Student: The target is ornithine aminotransferase from Bacteroidota: MKTDVEIKEDVLDELAWQPSIDETQIGVIVENGVVTLSGVVNNYSKKLAAEKAVKNVEGVKAVAEDIEVLYGISYKKTDKEIAKAIVNAFEWNSSVPEEEISIKVENGWVFLSGEVQWMYQKNAARNAIKNLLGVKGVSNSIKLENNIEPKEVKDRIKKAFHRMATLDSNAITLETHGHAVTLRGKVHSIKEKEDAETAAYNAPGVYDVKNELKIEYRTEYA

The starting minibinder is: SIIALVIKLRAILSILQDLIDLANGLPSTPSMDKLLQEMQDFERELIKYIDDTDPGSDEKAVEEYIQKAIDTVWSFISKLMAVADEIEAIENN

Folding the sequences together gives this model.
Amino acid sequence: MKTDVEIKEDVLDELAWQPSIDETQIGVIVENGVVTLSGVVNNYSKKLAAEKAVKNVEGVKAVAEDIEVLYGISYKKTDKEIAKAIVNAFEWNSSVPEEEISIKVENGWVFLSGEVQWMYQKNAARNAIKNLLGVKGVSNSIKLENNIEPKEVKDRIKKAFHRMATLDSNAITLETHGHAVTLRGKVHSIKEKEDAETAAYNAPGVYDVKNELKIEYRTEYA
Amino acid sequence: SIIALVIKLRAILSILQDLIDLANGLPSTPSMDKLLQEMQDFERELIKYIDDTDPGSDEKAVEEYIQKAIDTVWSFISKLMAVADEIEAIENN
């Protein structure tokens, strides 16, 4: 079983392997398998890369992410400048069918819409944007001509239903103290327990999440 | 506390975004297109609300907004399930 020191070393190594991340700008604290990332990065892609890298490390139970996307004075971009950069990035990327995609930028948030033929085109559009200066996040609402299989549709809606039922019931309570959050209550699956923890870790200023949720399995309905 | 309420808002947003991703992969019909537009409009509203919420915000007002958001997402889930039933019925014929 890995110690917190071993987990921290693995997390730092994983971050160092990410070419987009300067690991010296990210603080790492590990306590009982819970990794807290803190710091400031200069674009959205770096924040995503740090979270992904740490979640892949063996022994990590949860990640508290307090990484702020903050552009320095020399890197400040207006929404208009961001939009122009996106248009240019799409024009030079042959995987992005730019004529089919609409772009809206609001307060650094990028909203993509339109319709493309394949998933790789939808993903290419997001990937072209994620490293652009000024981007806080991307909402990718591009539609696909090649629809999701019907049997997957009901399964995904059912999962969303269960997540909403848990959240709506106030079955989960949150207790906060400084940068730590304790989750208490009952959920009905491992996925629901993990979803609640992830939501807590994604909140601004949360470094530590103590997940005391109890799983109470539903009969045959799960 | 405001932090706990923002965590709940972010959880609601996460669910909504997953519903929007699902809806963007479904067959295009007039009812689906209208529903998708409603979900996207609410996503933008919710993002703005989260961005505007800070430690000085009125907790009661935020709690009331959370209930509105919950009710709205429940409506979207209901409508999406109805569309899924229609798709299943067409396939079984």
């Amino acid at each position: 079983m890995k110690t917190d020191v071993e987990i921290k070393e693995d997390v730092l190594d994983e971050l160092a392997w990410q070419p987009s991340i300067d690991e010296t700008q990210i603080g790492v604290i590990v306590e009982n398998g819970v990794v807290t990332l803190s710091g400031v990065v200069n674009n959205y892609s770096k924040k995503l890369a740090a979270e992904k890298a740490v979640k892949n490390v063996e022994g990590v139970k949860a990640v508290a992410e307090d990484i702020e996307v903050l552009y320095g004075i020399s890197y400040k971009k207006t929404d208009k400048e961001i939009a122009k950069a996106i248009v240019n990035a799409f024009e030079w990327n042959s995987s992005v069918p730019e004529e089919e995609i609409s772009i809206k930028v609001e307060n650094g948030w990028v909203f993509l819409s339109g319709e493309v033929q394949w998933m790789y085109q939808k993903n290419a559009a997001r990937n072209a944007i994620k490293n652009l200066l000024g981007v806080k996040g991307v909402s990718n609402s591009i539609k696909l001509e090649n629809n999701i299989e019907p049997k997957e549709v009901k399964d995904r809606i059912k999962k969303a239903f269960h997540r909403m039922a848990t959240l709506d019931s106030n079955a989960i309570t949150l207790e906060t103290h400084g940068h730590a959050v304790t989750l208490r209550g009952k959920v009905h699956s491992i996925k629901e327990k993990e979803d609640a923890e992830t939501a807590a870790y994604n909140a601004p200023g949360v470094y530590d999440v103590k997940n005391e949720l109890k799983i109470e399995y539903r009969t045959e309905y799960a | 506390s405001i932090i706990a309420l923002v965590i709940k808002l972010r959880a609601i947003l996460s669910i909504l975004q997953d519903l929007i991703d699902l809806a963007n992969g479904l067959p295009s019909t007039p009812s689906m297109d209208k529903l998708l537009q409603e979900m996207q409009d609410f996503e933008r509203e919710l993002i703005k609300y989260i961005d505007d919420t800070d430690p000085g915000s009125d907790e009661k007002a935020v709690e009331e907004y959370i209930q509105k958001a919950i009710d709205t997402v429940w409506s979207f889930i209901s409508k999406l399930m109805a569309v899924a039933d229609e798709i299943e019925a067409i396939e079984n014929n």

All structures and binding effects here come from computation, not measurement.

How would mutating the binder's glycine 25 to asparagine, tryptophan 74 to histidine and isoleucine 77 to tryptophan change the interaction?

Tutor: The starting design, our reference, has no reliable placement on the target, so its contacts are unknown. These mutations are predicted to weaken binding. The variant cannot be placed either, leaving the cause open.

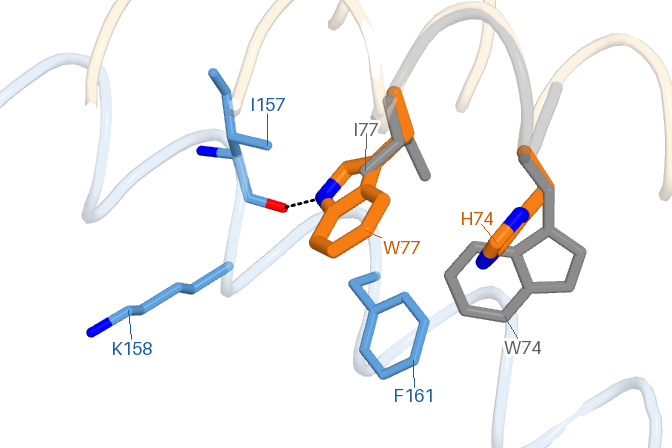
Isoleucine 77 to tryptophan and tryptophan 74 to histidine, overlaid in the variant's pose near target Ile157, Lys158 and Phe161, with old side chains gray, new ones orange and target residues blue. Only one of the repeated predictions is pictured each time, with dashes for its possible hydrogen bonds; the text goes by what most predictions agree on, which may be fewer bonds.

Student: If we introduce glutamate 43 to serine and isoleucine 47 to valine in helix 2, should we expect improvement?

Tutor: No, expect no meaningful change. Both side chains shrink, and the pose stays uncertain.

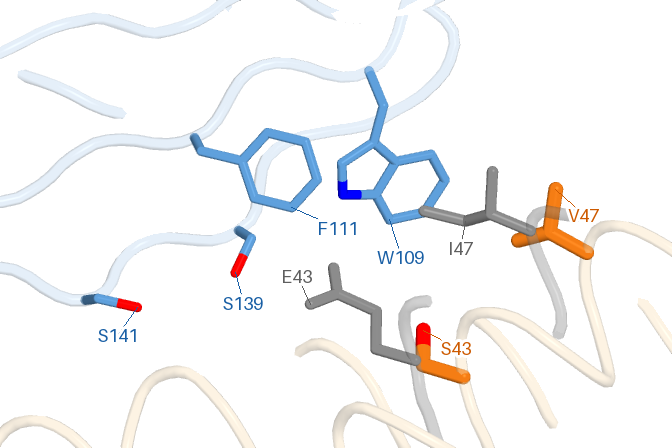
Isoleucine 47 to valine and glutamate 43 to serine, near target Trp109, Phe111 and Ser139.

Student: Serine 1 to threonine, with arginine 10 to alanine and leucine 19 to arginine in helix 1: stronger or weaker?

Tutor: Weaker, by prediction, with no dependable contacts to explain it.

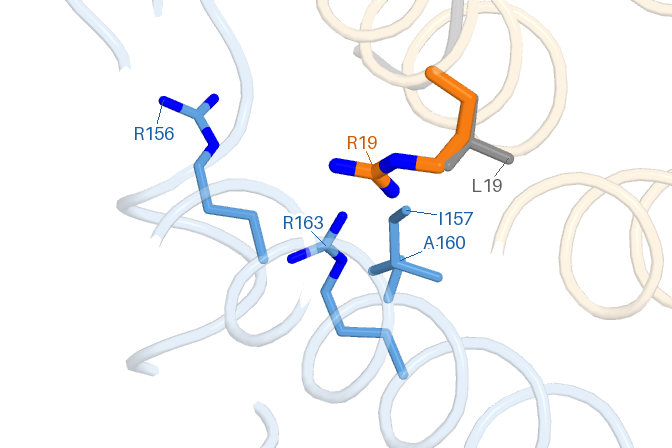
Leucine 19 to arginine, near target Arg156, Ile157 and Arg163.

Student: What would isoleucine 20 to asparagine and leucine 22 to arginine do?

Tutor: They would weaken modelled binding. Losing two hydrophobic side chains from helix 1 may cost packing, but the pose is too uncertain to tell.

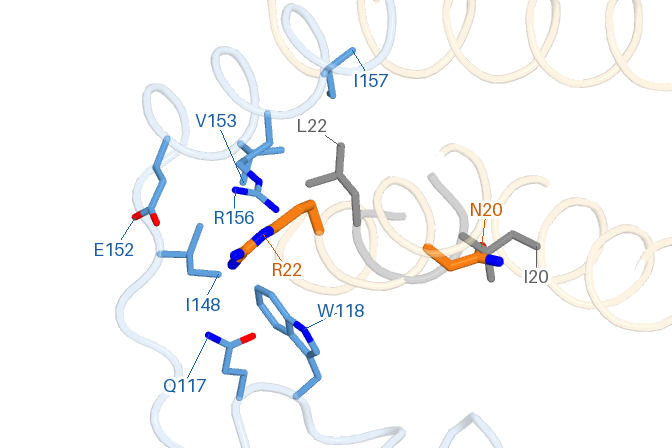
Leucine 22 to arginine and isoleucine 20 to asparagine, near target Trp118, Val153 and Arg156.

Student: Should we expect a gain from lysine 8 to arginine and aspartate 18 to histidine in helix 1, plus arginine 44 to methionine in helix 2?

Tutor: No, expect a decline, again without a trustworthy structure to interpret. The starting design remains the reference.

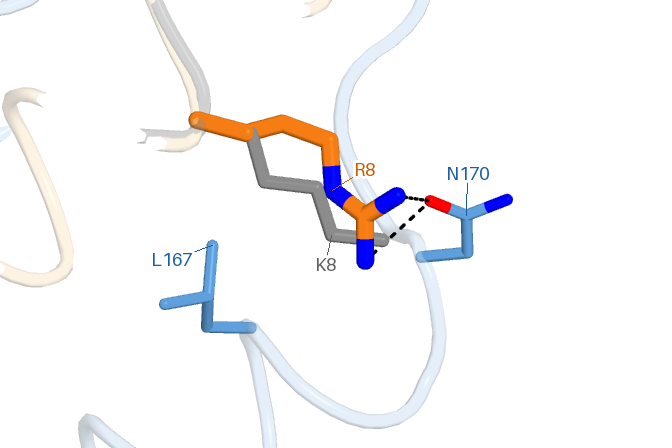
Lysine 8 to arginine, overlaid in the variant's pose near target Leu167 and Asn170.

Student: Pick the word for arginine 10 to leucine with isoleucine 77 to tyrosine, in helices 1 and 3: stronger or weaker?

Tutor: Weaker, as computed. Both variants with an aromatic residue at 77 fare worse, but each carries other mutations and neither docks convincingly.

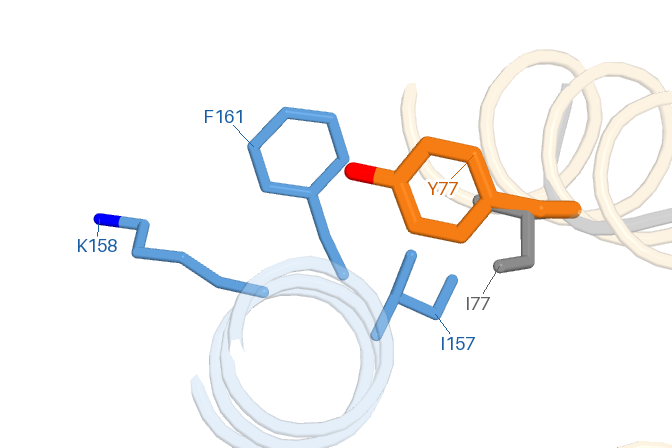
Isoleucine 77 to tyrosine, overlaid in the variant's pose near target Ile157, Lys158 and Phe161.

Student: How would alanine 11 to methionine in helix 1, proline 27 to arginine in the following loop and aspartate 33 to threonine in helix 2 change binding?

Tutor: They are predicted to strengthen it greatly, and this variant becomes the reference. It has a defined pose, with Met11 nestled against target Leu167, Ile172 and Ala196. Arg27 only grazes target Asn147, and Thr33 makes no lasting contact. Methionine's long, flexible side chain plausibly fills a hydrophobic hollow that alanine cannot, though no variant tests it alone.

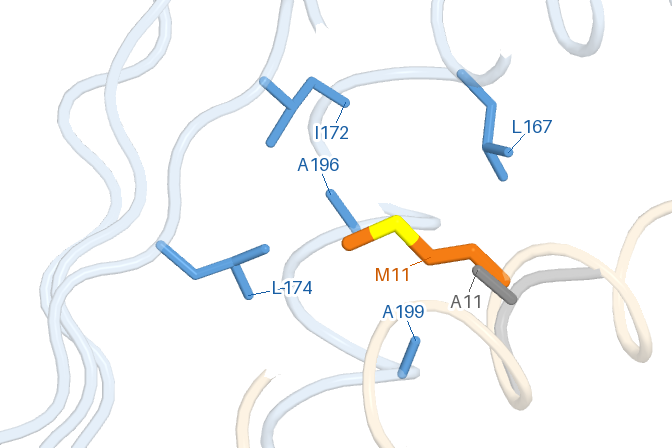
Alanine 11 to methionine, near target Leu167, Ile172 and Ala196.

Student: Should that reference improve with methionine 11 to leucine, arginine 27 to glutamate and, at a helix 2 position without stable target contact, aspartate 52 to asparagine?

Tutor: No, expect a decline. The pose shifts, and Leu11 keeps target Leu167 and Ala196 but trades Ile172 for Asp195 and Ala199. Neither Glu27 nor Asn52 holds onto the target. Branched leucine may fit the hollow less well than methionine.

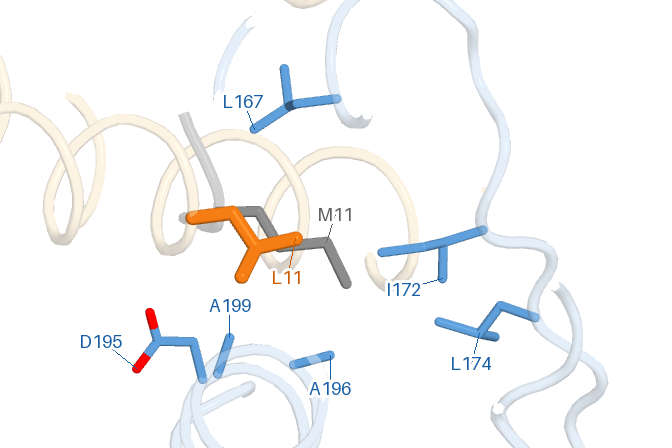
Methionine 11 to leucine, near target Leu167, Ile172, Asp195 and Ala196.

Student: Next are serine 14 to asparagine, lysine 48 to glutamate and glutamate 91 to glutamine. Ser14 hydrogen-bonds to target Arg163, Lys48 has no regular partner, and Glu91 rests on target Pro150 near the like-charged Glu149. Stronger or weaker?

Tutor: Neither; the prediction is about equal, so the reference stays. Asn14 merely brushes target Arg163, Asp195 and Ala199, while Gln91 lies against Tyr120 and Pro150. Relief of charge repulsion might offset the lost hydrogen bond.

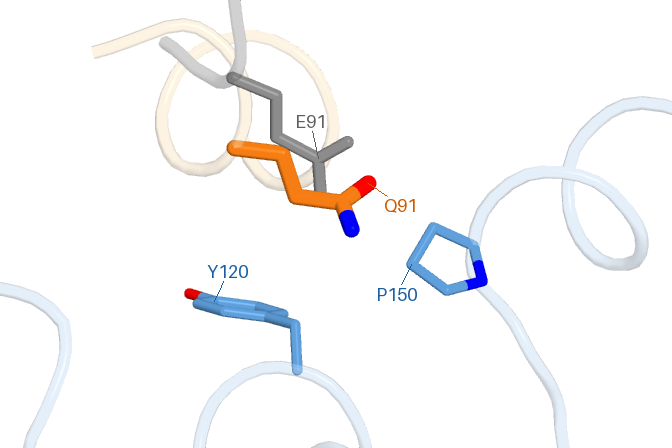
Glutamate 91 to glutamine, near target Tyr120 and Pro150.

Student: In helix 3, Val73 leans on target Met164. How would valine 73 to glutamate with glutamate 91 to serine affect the interaction?

Tutor: They would sharply weaken it in the model. The binder adopts a different pose, with Glu73 disengaged and Ser91 still on target Pro150. Since the previous variant tolerates losing the charge at 91, the likelier cause is putting a carboxylate at a hydrophobic contact.

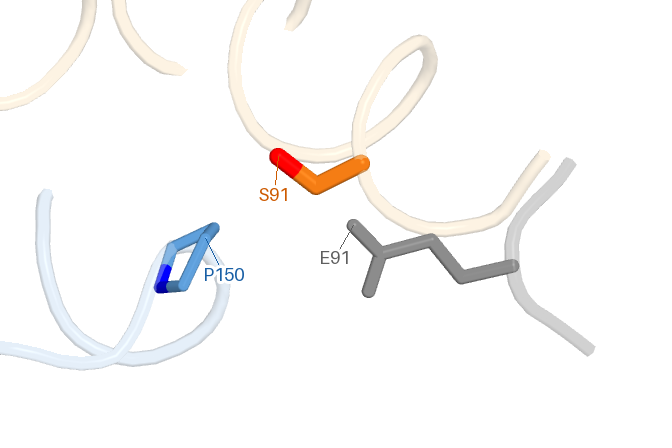
Glutamate 91 to serine, overlaid in the variant's pose near target Pro150.

Student: Should we expect improvement from arginine 10 to histidine, isoleucine 15 to arginine and leucine 80 to arginine? Arg10 lies along target Ala199 and Asn202, hydrogen-bonding to the latter's backbone. Ile15 meets target Arg163 and Met164, and Leu80 meets Ile157.

Tutor: No, expect a steep decline. The binder no longer has a reliable placement. Two hydrophobic contacts become positive charges facing a target helix rich in lysine and arginine, which probably both spoils packing and adds repulsion.

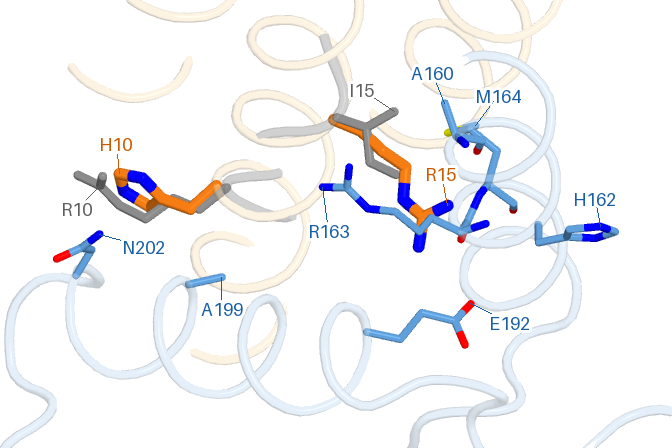
Isoleucine 15 to arginine and arginine 10 to histidine, overlaid in the reference pose near target Arg163, Met164, Ala199 and Asn202.

Student: Take isoleucine 7 to leucine, arginine 27 to phenylalanine and aspartate 85 to asparagine. Ile7 sits among target Leu174, Val181, Ala199, Ala200 and Ala203, Arg27 skims Asn147, and Asp85 forms a salt bridge with target Lys154. Stronger or weaker?

Tutor: Much weaker, by prediction. The pose shifts, Leu7 loses target Val181 and Ala203, Phe27 finds no steady partner, and Asn85 offers Lys154 only a hydrogen bond. Poorer shape matching and the lost charge pair could both contribute.

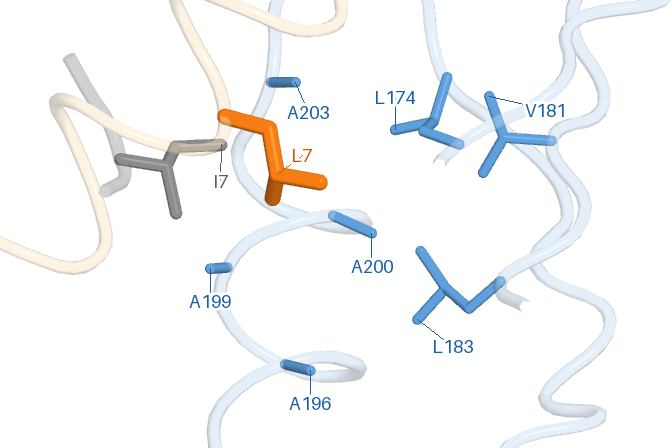
Isoleucine 7 to leucine, near target Leu174, Val181, Ala200 and Ala203.

Student: How would asparagine 24 to aspartate and aspartate 51 to serine change things? Asn24, late in helix 1, shares a backbone hydrogen bond with target Leu144, and Asp51 hydrogen-bonds to target Trp109.

Tutor: They would strengthen predicted binding, and both carry into the new reference. Asp24 forms a salt bridge with target Lys122, while Ser51 keeps the bond to Trp109. Binder Asp21 and Leu26 gain packing against target Met119 and Pro150 respectively, although Met11 loses Leu167 and Ile172. The new charge pair is a likely contributor, but the two mutations are not tested separately.

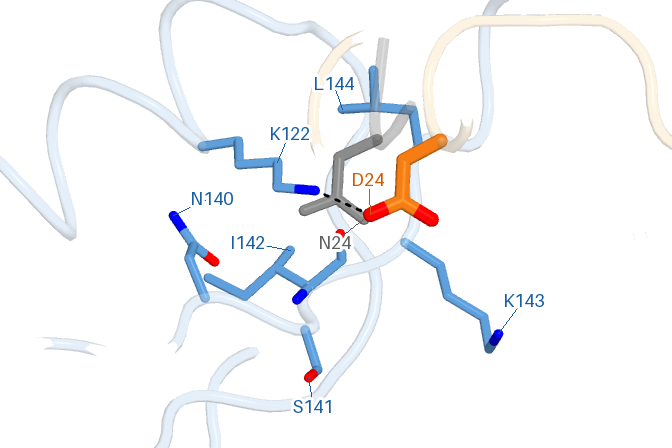
Asparagine 24 to aspartate, near target Lys122, Lys143 and Leu144.

Student: Ile3, early in helix 1, touches target Thr176, and Glu43 both touches and hydrogen-bonds to target Ser139. Would isoleucine 3 to asparagine with glutamate 43 to glutamine improve the binder?

Tutor: No, expect a decline. Asn3 makes only glancing contact with target Pro204, while Gln43 keeps the hydrogen bond. Binder Asp21 and Trp74 also lose their packing against target Met119 and Asp168. A polar residue at 3 may leave this end of the helix less securely seated.

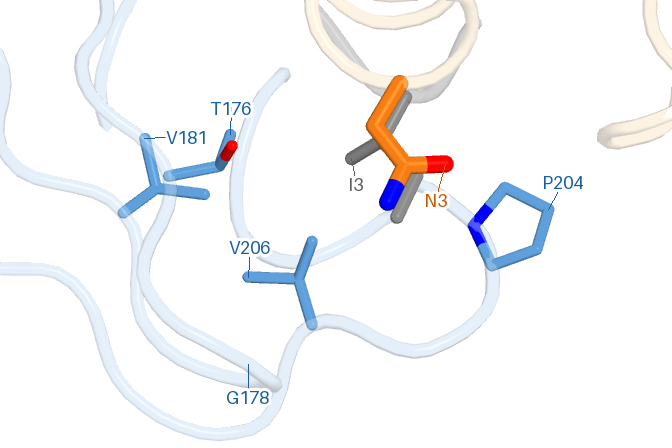
Isoleucine 3 to asparagine, near target Thr176, Val181 and Pro204.

Student: Consider isoleucine 47 to methionine, serine 51 back to aspartate and tryptophan 74 to glutamine. Ile47 and Ser51 both contact target Trp109. Trp74 covers target Phe161, Met164, Ala165 and Asp168, hydrogen-bonding to that aspartate. Stronger or weaker?

Tutor: Stronger, as computed, making this the reference. Met47 spreads across target Trp109, Phe111 and Ser139. Asp51 rests on target Trp109, hydrogen-bonds to Asn107 and forms a salt bridge with Lys136. Gln74 retains only Met164.

Helix 1 adjusts too. Met11 regains target Leu167 and Ile172, and Lys8 swaps packing against Leu167 for a hydrogen bond to its backbone, while binder Ala4 and Ile12 lose Leu174 and Leu167 respectively. Fuller contact with the target's strands may outweigh the lost tryptophan surface, though no single mutation can take the credit.

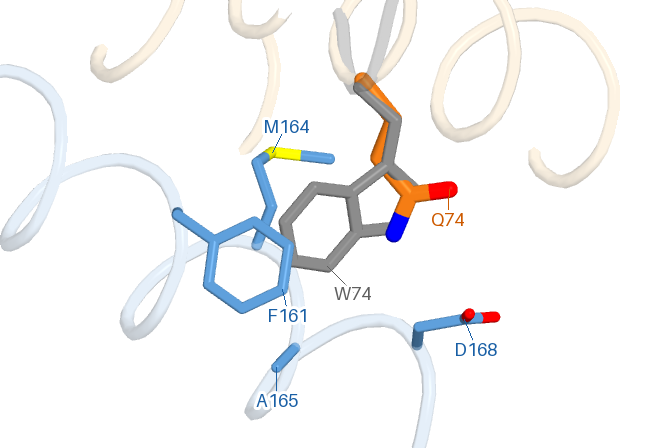
Tryptophan 74 to glutamine, near target Phe161, Met164, Ala165 and Asp168.

Student: Which design is best overall?

Tutor: That last variant, predicted to bind far better than the start. It carries Met11, Asp24, Arg27, Thr33, Met47 and Gln74: SIIALVIKLRMILSILQDLIDLADGLRSTPSMTKLLQEMQDFERELMKYIDDTDPGSDEKAVEEYIQKAIDTVQSFISKLMAVADEIEAIENN

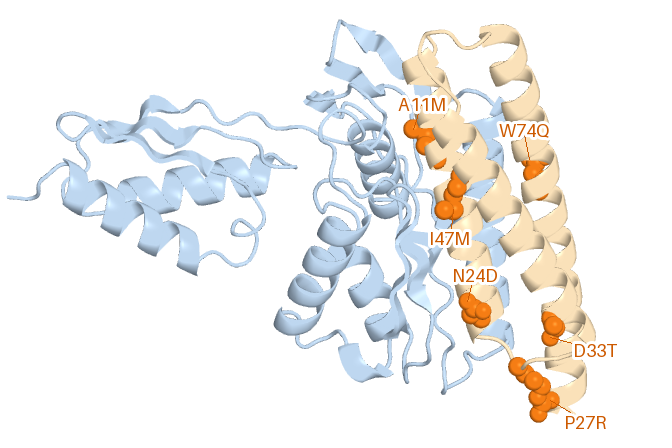
The whole complex, with the target pale blue, the binder pale orange and side chains that differ from the start as orange spheres.

Student: So what does this target want from a binder?

Tutor: The predictions favor well-fitted hydrophobic side chains on all three helices, although grouped mutations make each position's role an inference. On helix 1, that means isoleucine at 7 and methionine at 11 for the patch around target Leu167, Ile172, Leu174 and Ala196, flanked by Ile3 and Ile15. On helix 2, Met47 suits target Trp109 and Phe111. On helix 3, Val73, Ile77 and Leu80 follow the target helix from Met164 to Ile157, while position 74 need not be aromatic.

Around this core, they favor acidic residues facing target lysines: Asp24 with Lys122 and Lys143, Asp51 with Lys136, and Asp85 with Lys154. They disfavor variants that put charges at 15, 73 or 80, make position 3 polar or neutralize Asp85. Even leucine at 7 or 11 accompanies weaker predicted binding, suggesting that shape matters there as well as hydrophobicity.